# Fitting a nanobody to a helix-turn-helix protein

The surface this nanobody covers consists mainly of a helix near the target's C-terminus and a neighbouring loop, with charged, polar and hydrophobic side chains close together. The target is a helix-turn-helix domain-containing protein, possibly just one domain of it.

Target sequence: MGLDQIIKESIREVVREEIQAALAQFQQQSQPNKVMRVKEAAEYLNIAVCRMYELASHPQFPVIREGRKLLFLQKDLEAWLETQKEVI

Starting nanobody: QVQLVETGGGLVQAGGSLRLSCAASGRRIKYYSIAWFRQAPGTEREFVALIKRDGTIEYADSVKGRFVISRDNDKNMAYLQMNSLKSEDTAIYYCGAGFGALTYPMYSEEDYQYWGQGTQVTVSS

Folding the sequences together gives this model.
Amino acid sequence: MGLDQIIKESIREVVREEIQAALAQFQQQSQPNKVMRVKEAAEYLNIAVCRMYELASHPQFPVIREGRKLLFLQKDLEAWLETQKEVI
Amino acid sequence: QVQLVETGGGLVQAGGSLRLSCAASGRRIKYYSIAWFRQAPGTEREFVALIKRDGTIEYADSVKGRFVISRDNDKNMAYLQMNSLKSEDTAIYYCGAGFGALTYPMYSEEDYQYWGQGTQVTVSS
């Protein structure tokens, strides 16, 4: 079970590769608690903005909806990345 | 994939206590919200308690002051201490795990993707 498999499958490989790059950049700098809009969050994850919107449309992706604006906490994105790692 | 197994249910007299355990495997639960829901025959699954990854705790009004939720991230376990049990607490109790933004309220069954099989709690009068 888990997230909507159609959405996840359609972007999973690209997002996974970009997640690895984002994890390396995160270890070099950190501003926890930062609030980001879609463009900045996409840049943080190193993915296209359209893919950020697709990911954010999934109800379990950590997004804060303020009217028509989408907001992302840096700590939420980092926790999301940890849930995407495989664990033995 | 997170696999959850509930234990600790049973038969108890009204006024008594039980402690439910939820053992997780497959992934570390420290990044998830964990909740207990319950379901009596003929009813929908009802929220009981949650604990978010940041330690935020919420209870249904019907159990406040009687139930205590907790987690041990090192052991990958969550718990529900149930005190002062009443006959209306009789139900199958389910442990759920889900992920969402820290500010998102996680009161609905649909907010959790992973569920255990449930453990029966029966409170006799």
């Amino acid at each position: 079970m888990g997230l909507d498999q159609i959405i996840k499958e359609s972007i999973r490989e690209v997002v996974r590769e970009e997640i690895q790059a984002a994890l390396a950049q995160f270890q070099q700098q950190s501003q926890p608690n930062k609030v980001m809009r879609v463009k900045e969050a996409a840049e943080y994850l190193n993915i296209a903005v359209c893919r950020m919107y697709e990911l954010a449309s999934h109800p379990q992706f950590p997004v804060i909806r303020e009217g028509r604006k989408l907001l992302f906490l840096q700590k939420d994105l980092e926790a999301w990345l940890e849930t995407q790692k495989e664990v033995i | 994939q997170v696999q959850l197994v509930e234990t600790g249910g049973g038969l108890v007299q009204a006024g008594g206590s039980l402690r439910l355990s939820c053992a997780a495997s497959g992934r570390r639960i420290k990044y998830y919200s964990i909740a207990w829901f319950r379901q009596a025959p003929g009813t929908e699954r009802e929220f009981v308690a949650l604990i978010k990854r940041d330690g935020t705790i919420e209870y249904a009004d019907s159990v406040k002051g009687r139930f205590v939720i907790s987690r041990d991230n090192d052991k990958n376990m969550a718990y529900l201490q149930m005190n002062s049990l009443k006959s209306e607490d009789t139900a199958i109790y389910y442990c759920g795990a889900g992920f969402g933004a820290l500010t998102y309220p996680m009161y609905s069954e649909e907010d959790y993707q992973y569920w255990g099989q449930g453990t029966q709690v029966t409170v006799s009068s």

All structures and binding outcomes here are computed, not measured. Numbering is sequential along each chain, with no antibody scheme, and residues belong to the binder unless assigned to the target. Each candidate is built from and compared with the parent, the best design so far.

## Candidate 1

If Gly26 to Met in CDR1 and Ala101 to Tyr in CDR3 are engineered into the starting nanobody, the target is predicted to find it a looser partner. Neither design can be placed reliably on the target, so contacts cannot explain the difference. The starting design remains the parent.

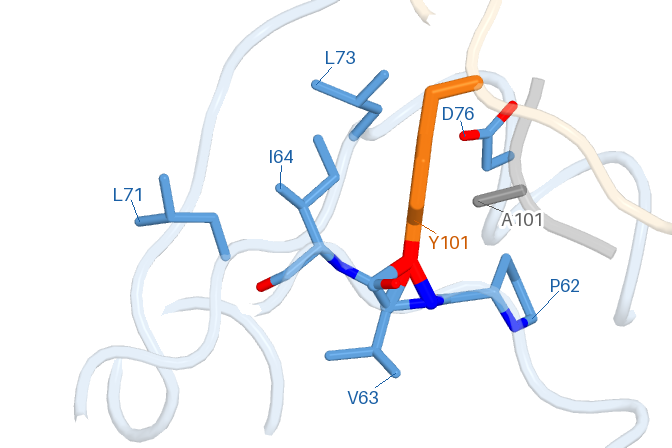
Ala101 to Tyr near target Pro62, Val63 and Ile64, with the old side chain gray, the new one orange and target residues blue. Only one of the repeated predictions is pictured each time, with dashes for its possible hydrogen bonds; a bond that most other predictions lack is treated as absent in the text.

## Candidate 2

With Arg53 to Tyr in CDR2 and Gln113 to Leu in CDR3, the modelled interaction gains strength over the parent. A defined binding arrangement now emerges. Tyr53 hydrogen-bonds to target Asp76 and to the backbone of target Lys75 and Asp76, and rests on target Ala79. Leu113 lies against target Gln60.

Tyrosine plausibly suits this helix by offering both a hydroxyl and a flat packing surface, although either substitution could supply the gain. Both carry forward.

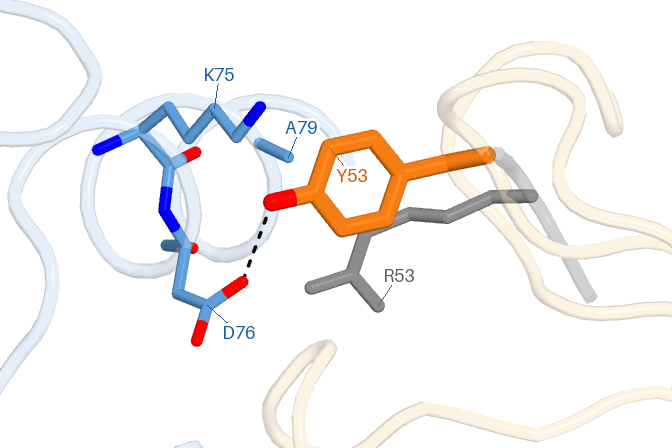
Arg53 to Tyr beside target Lys75, Asp76 and Ala79.

## Candidate 3

When Gly26 to Thr is introduced into CDR1, predicted binding improves. Glycine only grazes target Val87, whereas threonine packs against target Glu86 and hydrogen-bonds to it, a natural pairing of hydroxyl and carboxylate.

Nearby contacts shift too. Arg28 gains a salt bridge to target Glu82 and packing on target Lys85. Arg27 leaves target Val87, and both Arg27 and Tyr32 lose hydrogen bonds to the backbone of target Thr83. Thr26 joins the parent.

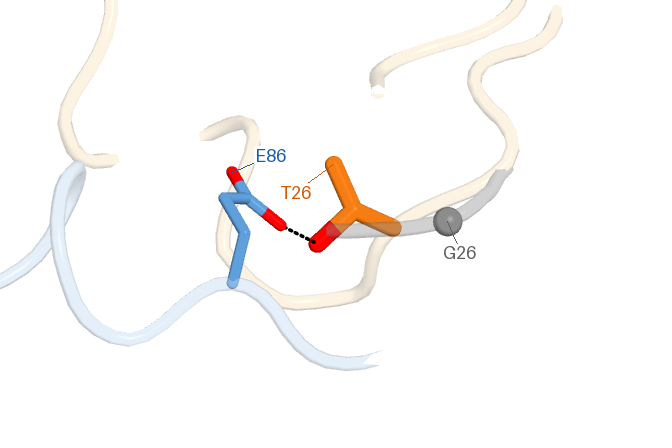
Gly26 to Thr beside target Glu86, with the old binder overlaid on the new pose.

## Candidate 4

Ala101 to Pro and Leu102 to Ala, both in CDR3, make the nanobody a looser predicted partner. Proline extends alanine's contact with target Pro62 to target Val63 and Ile64. Ala102 keeps the backbone hydrogen bond to target Asp76 but lacks leucine's packing on target Lys75.

Asp54 gains a salt bridge to that lysine, while Tyr53 loses its bond to the lysine's backbone and gains packing on target Asp76. This mixed exchange points to no single cause, and the parent stays.

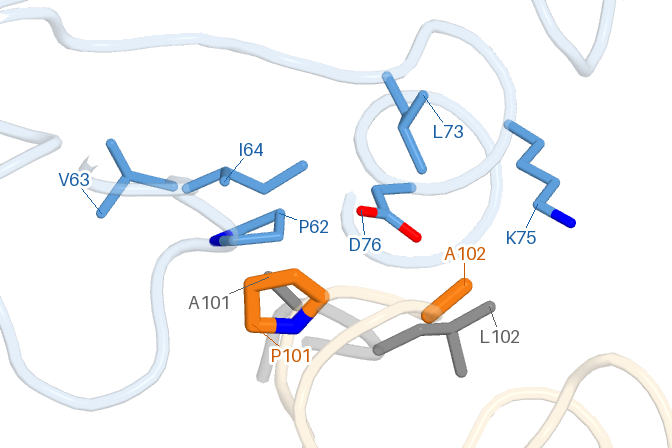
Ala101 to Pro and Leu102 to Ala near target Pro62, Ile64, Lys75 and Asp76.

## Candidate 5

The variant with Gly98 to Met and Phe99 to Trp in CDR3 loses a great deal of predicted strength. In the parent, Gly98 brushes target Gln60, while Phe99 bonds to it through the binder backbone and sits against target Pro62, Ala79 and Trp80. The variant has no dependable placement, perhaps because the added bulk does not fit between the target's loop and helix.

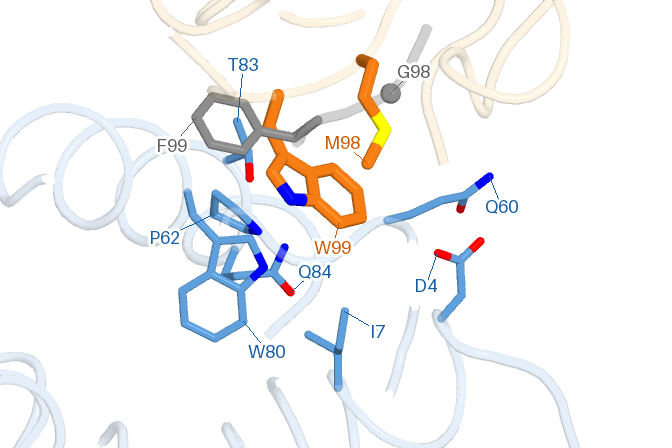
Phe99 to Trp and Gly98 to Met near target Gln60, Pro62 and Trp80.

## Candidate 6

When Arg28 to Tyr in CDR1 and Tyr112 to Asn in CDR3 are introduced, computed binding is greatly weakened and the orientation becomes uncertain. Arg28 pairs with target Glu82, despite the like charge of target Lys85 nearby, whereas Tyr112 hardly reaches target Gln60. Losing the salt bridge is a likely cost, though Tyr112 could also support its own loop.

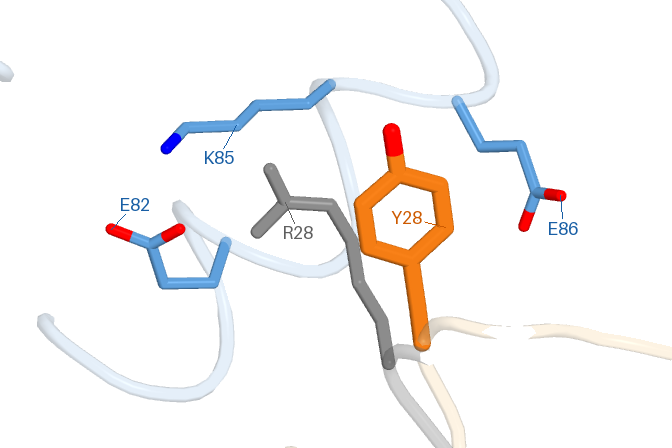
Arg28 to Tyr beside target Glu82, Lys85 and Glu86.

## Candidate 7

With Ile34 to Val in CDR1, plus Phe99 to Ile and Tyr107 to Arg in CDR3, the target is expected to find the nanobody a tighter partner. Ile99 keeps the backbone bond to target Gln60 and the contact with target Trp80, but trades packing on target Pro62 and Ala79 for target Gln60 and Thr83. Tyr53 gains packing on target Asp76.

Positions 34 and 107 make no lasting target contact before or after. A better fit for the compact isoleucine is therefore plausible, though not isolated. All three carry forward.

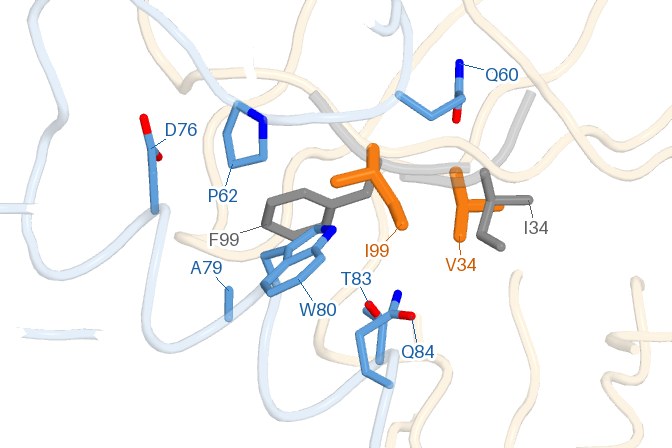
Phe99 to Ile and Ile34 to Val, with target Gln60, Trp80 and Thr83.

## Candidate 8

Combining Tyr32 to Phe in CDR1, Glu58 to Ser in CDR2 and Ile99 to Phe in CDR3 costs the interaction predicted strength. Phe32 still meets target Thr83 but lacks the hydroxyl that bonds to target Glu86. Position 58 has no steady contact either way.

Phe99 spreads onto target Pro62, Asp76 and Ala79, and Val2 reaches target Glu86, while Tyr31 and Tyr53 lose packing on target Ala79 and Asp76, respectively. Broader packing at 99 apparently does not repay the losses.

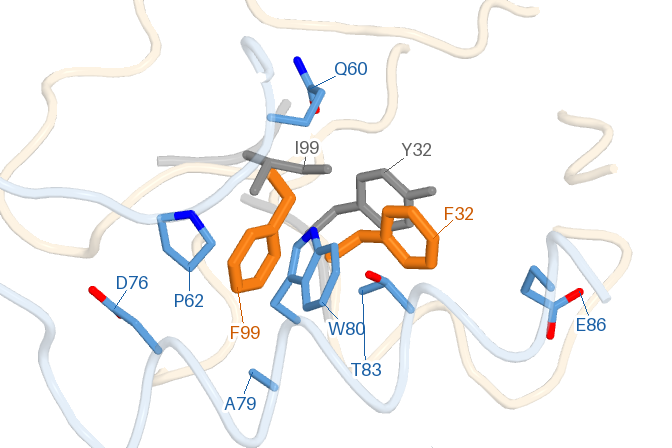
Ile99 to Phe and Tyr32 to Phe near target Pro62, Trp80, Thr83 and Glu86.

## Candidate 9

Introducing Tyr53 to Trp in CDR2 and Asp111 to Ser in CDR3 sharply weakens predicted binding, leaving no trustworthy arrangement. Tryptophan is larger and has no hydroxyl, so it may be unable to reproduce tyrosine's bonds around target Lys75 and Asp76. Asp111's backbone bond to target Gln60 may also be disturbed.

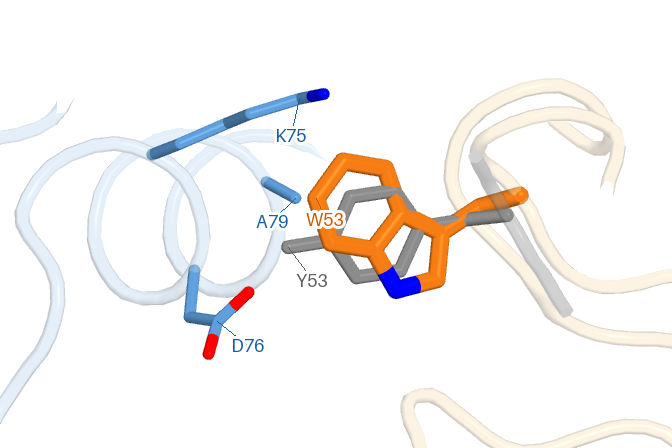
Tyr53 to Trp beside target Lys75, Asp76 and Ala79.

## Candidate 10

If Tyr31 to Phe in CDR1 and Asp54 to Tyr in CDR2 are built in, the nanobody becomes a far looser predicted partner. Phe31 preserves the packing on target Ala79 and Glu82. Position 54 loses its faint contact with target Lys75, and Leu102 also leaves that lysine. Removing a negative charge near it may matter, but these small contact changes do not account for so large a drop.

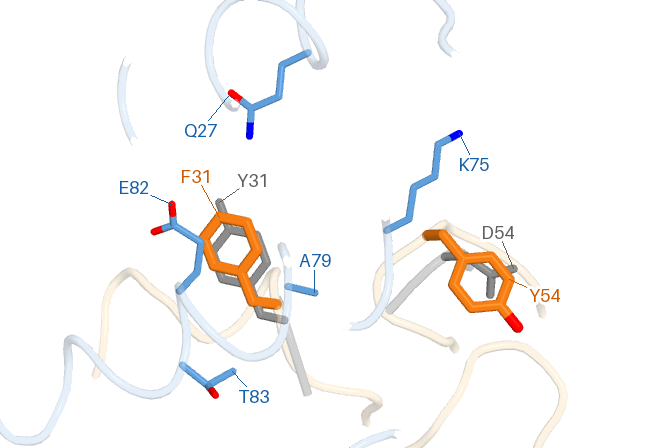
Tyr31 to Phe and Asp54 to Tyr near target Lys75, Ala79 and Glu82.

## Candidate 11

The variant with Tyr104 to Ala and Leu113 to Ala in CDR3 gains predicted strength over the parent. Position 104 has no persistent target contact in either form, and Ala113 still lies against target Gln60. Ile99 picks up target Pro62, while Tyr53 and Leu102 lose packing on target Asp76 and Lys75, respectively. Trimming bulk may let CDR3 settle better, though the contacts give no clear explanation. Both alanines are kept.

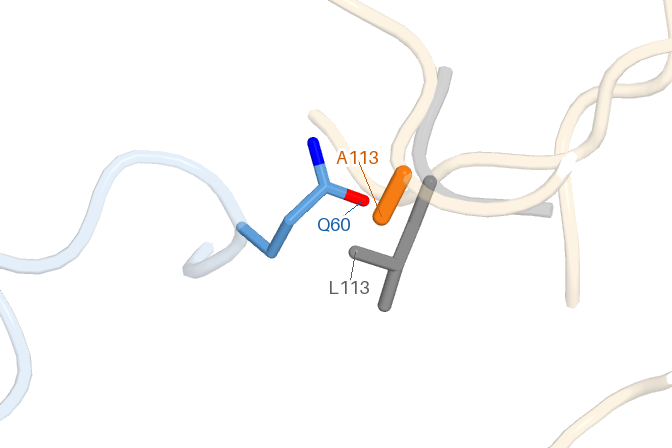
Leu113 to Ala beside target Gln60.

## Candidate 12

When Thr26 to Lys in CDR1 and Ala101 to Leu in CDR3 enter the parent, modelled binding is much weakened. Position 26 exchanges its hydrogen bond to target Glu86 for a backbone-to-backbone bond with target Val87. Arg28's packing moves from target Lys85 to Val87, and Arg27 engages target Thr83 and Glu86. Leu101 reaches target Val63 as well as Pro62. The new contacts seem a poor substitute for the arrangement that Thr26 supports.

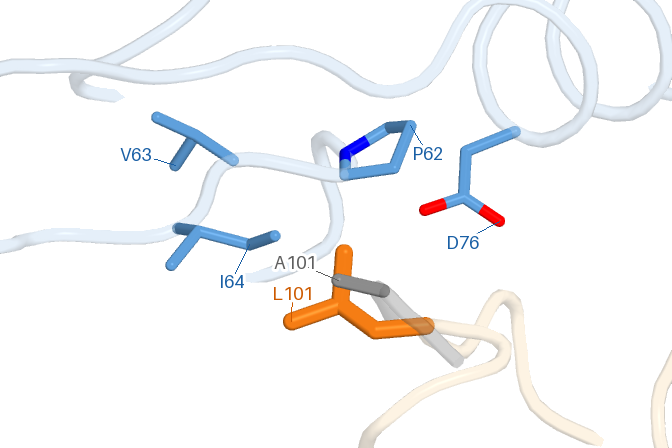
Ala101 to Leu near target Pro62, Val63 and Ile64.

## Candidate 13

Tyr32 to His in CDR1 and Leu102 to Lys in CDR3 give the target a far looser predicted partner, with no reliable orientation. The shorter histidine may miss tyrosine's bond to target Glu86. Position 102, whose backbone bonds to target Asp76 in the parent, would also bring positive charge near target Lys75. Either could contribute.

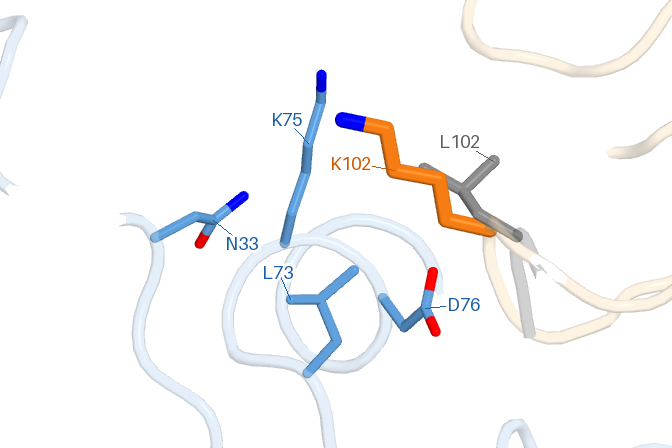
Leu102 to Lys near target Leu73, Lys75 and Asp76, with the variant overlaid on the parent's pose.

## Candidate 14

With Thr26 to Gly in CDR1 and Ala113 to Glu in CDR3, the computed interaction loses much of its strength. Gly26 gives up the bond to target Glu86 and pairs backbones with target Ile88. Arg28 leaves target Lys85, and Arg27 regains the backbone of target Thr83, partly reversing candidate 3. That implicates the loss of threonine, although Glu113, still against target Gln60, may add a cost.

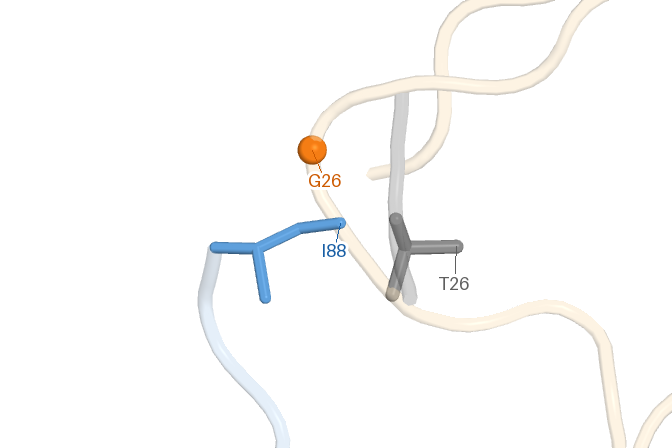
Thr26 to Gly beside target Ile88, with the old binder overlaid on the new pose.

## Candidate 15

When Tyr31 to Asp and Tyr32 to Lys in CDR1 accompany Thr103 to Trp in CDR3, predicted binding falls steeply and the complex is poorly defined. Charged side chains probably cannot replace the rings that cover target Ala79, Glu82 and Thr83. Tryptophan also adds bulk where Thr103 only skims target Ile64.

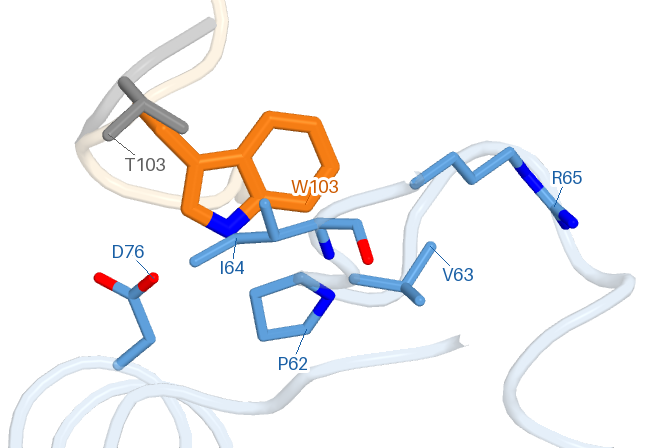
Thr103 to Trp near target Val63, Ile64 and Arg65, with the variant overlaid on the parent's pose.

## Candidate 16

Given Arg28 to Lys, Asp54 to Asn and Leu102 to Lys, one in each CDR, the nanobody is predicted to be a much looser partner, with uncertain placement. Lys28 retains the charge but may not match arginine's geometry at target Glu82. The other substitutions make the binder more positive near target Lys75, possibly repelling it.

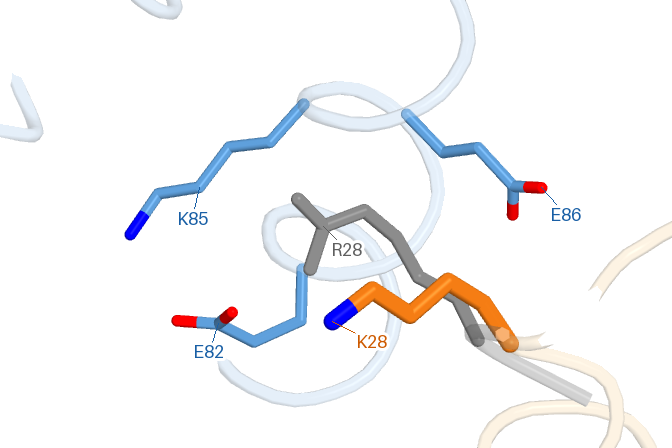
Arg28 to Lys beside target Glu82, Lys85 and Glu86.

## Candidate 17

The Glu110 to Lys variant keeps roughly the parent's predicted strength. Either side chain at this CDR3 position makes only glancing contact with target Gln60, which probably explains why charge reversal is tolerated. The parent retains Glu110.

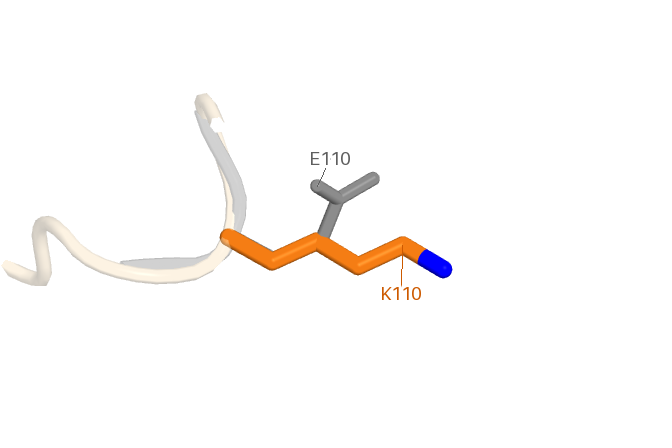
Glu110 to Lys, with no target residue near enough to draw.

## Candidate 18

Introducing Tyr31 to Thr and Tyr32 to Ser in CDR1 with Tyr53 to Phe in CDR2 severely weakens modelled binding, and no clear arrangement remains. The substitutions remove the rings lying on the target helix and the hydroxyl directed at target Lys75 and Asp76. Their separate costs cannot be resolved.

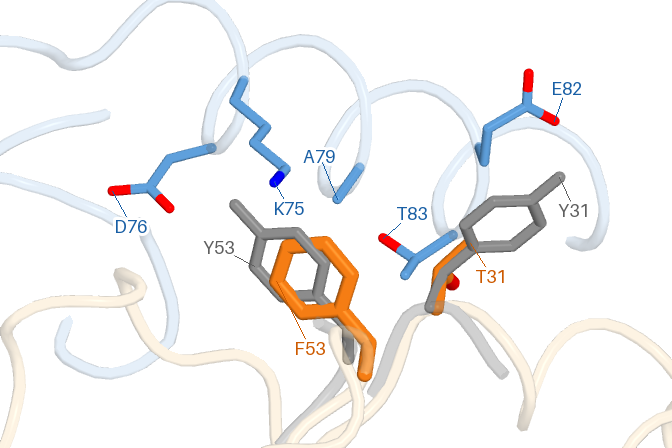
Tyr53 to Phe and Tyr31 to Thr near target Asp76, Ala79 and Glu82, with the variant overlaid on the parent's pose.

## Candidate 19

If Asp54 to Trp is engineered into CDR2, the target is expected to find the nanobody a far looser partner. Aspartate lightly touches target Lys75, whereas tryptophan finds no stable contact. Tyr53 loses its packing on that lysine, and Arg28 gains packing on target Glu86. Position 54 thus matters despite its marginal contact, perhaps through charge attraction or by shaping the loop that holds Tyr53. The parent stays.

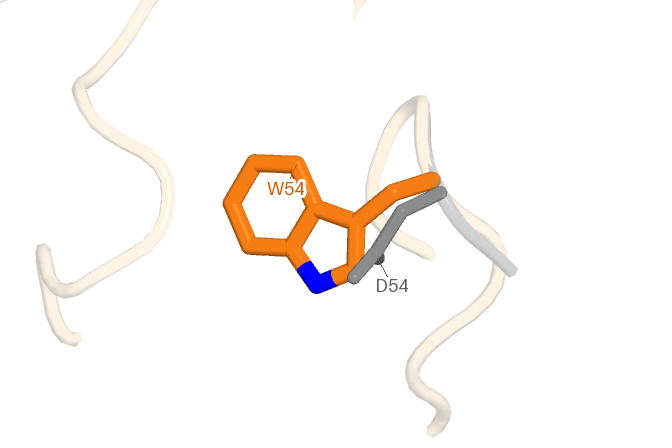
Asp54 to Trp, with the old binder overlaid on the new pose and no target residue near enough to draw.

## The resulting design

Candidate 11 is the best overall, with far better predicted binding than the start and a moderately confident interface. It carries Gly26 to Thr, Ile34 to Val, Arg53 to Tyr, Phe99 to Ile, Tyr104 to Ala, Tyr107 to Arg and Gln113 to Ala.

Final sequence: QVQLVETGGGLVQAGGSLRLSCAASTRRIKYYSVAWFRQAPGTEREFVALIKYDGTIEYADSVKGRFVISRDNDKNMAYLQMNSLKSEDTAIYYCGAGIGALTAPMRSEEDYAYWGQGTQVTVSS

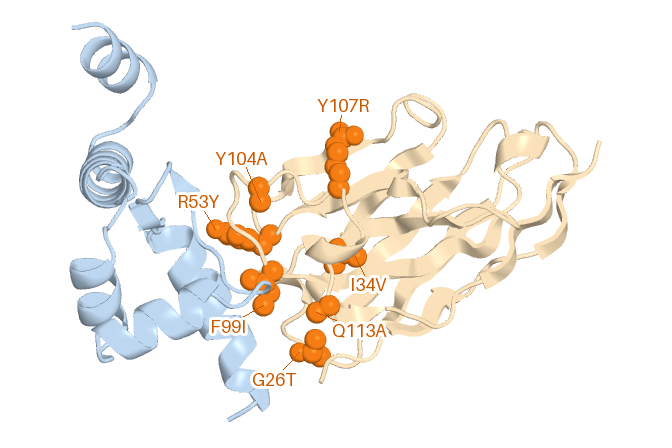
The final complex, with the target pale blue, the binder pale orange and side chains that differ from the start as orange spheres.

## What this target wants

Along the target helix, the predictions favor hydroxyls and aromatic rings: Thr26 and Tyr32 bonding to target Glu86, Tyr31 covering target Ala79 and Glu82, and Tyr53 bonding at target Lys75 and Asp76. They also favor complementary charges, with Arg28 at target Glu82 and Asp54 near target Lys75.

In CDR3, they favor a compact hydrophobic Ile99 between target Pro62 and Trp80, and small alanines at 101 and 113 against the target loop. Backbone hydrogen bonds tie positions 99 and 111 to target Gln60, and Leu102 to target Asp76.

The predictions argue against removing the interface tyrosines, enlarging 98 or 101, or placing lysine at 102 or an aromatic ring at 54. Most of this evidence comes from combined substitutions. Only the benefit of Thr26, the cost of Trp54 and the tolerance of Lys110 are seen in isolation.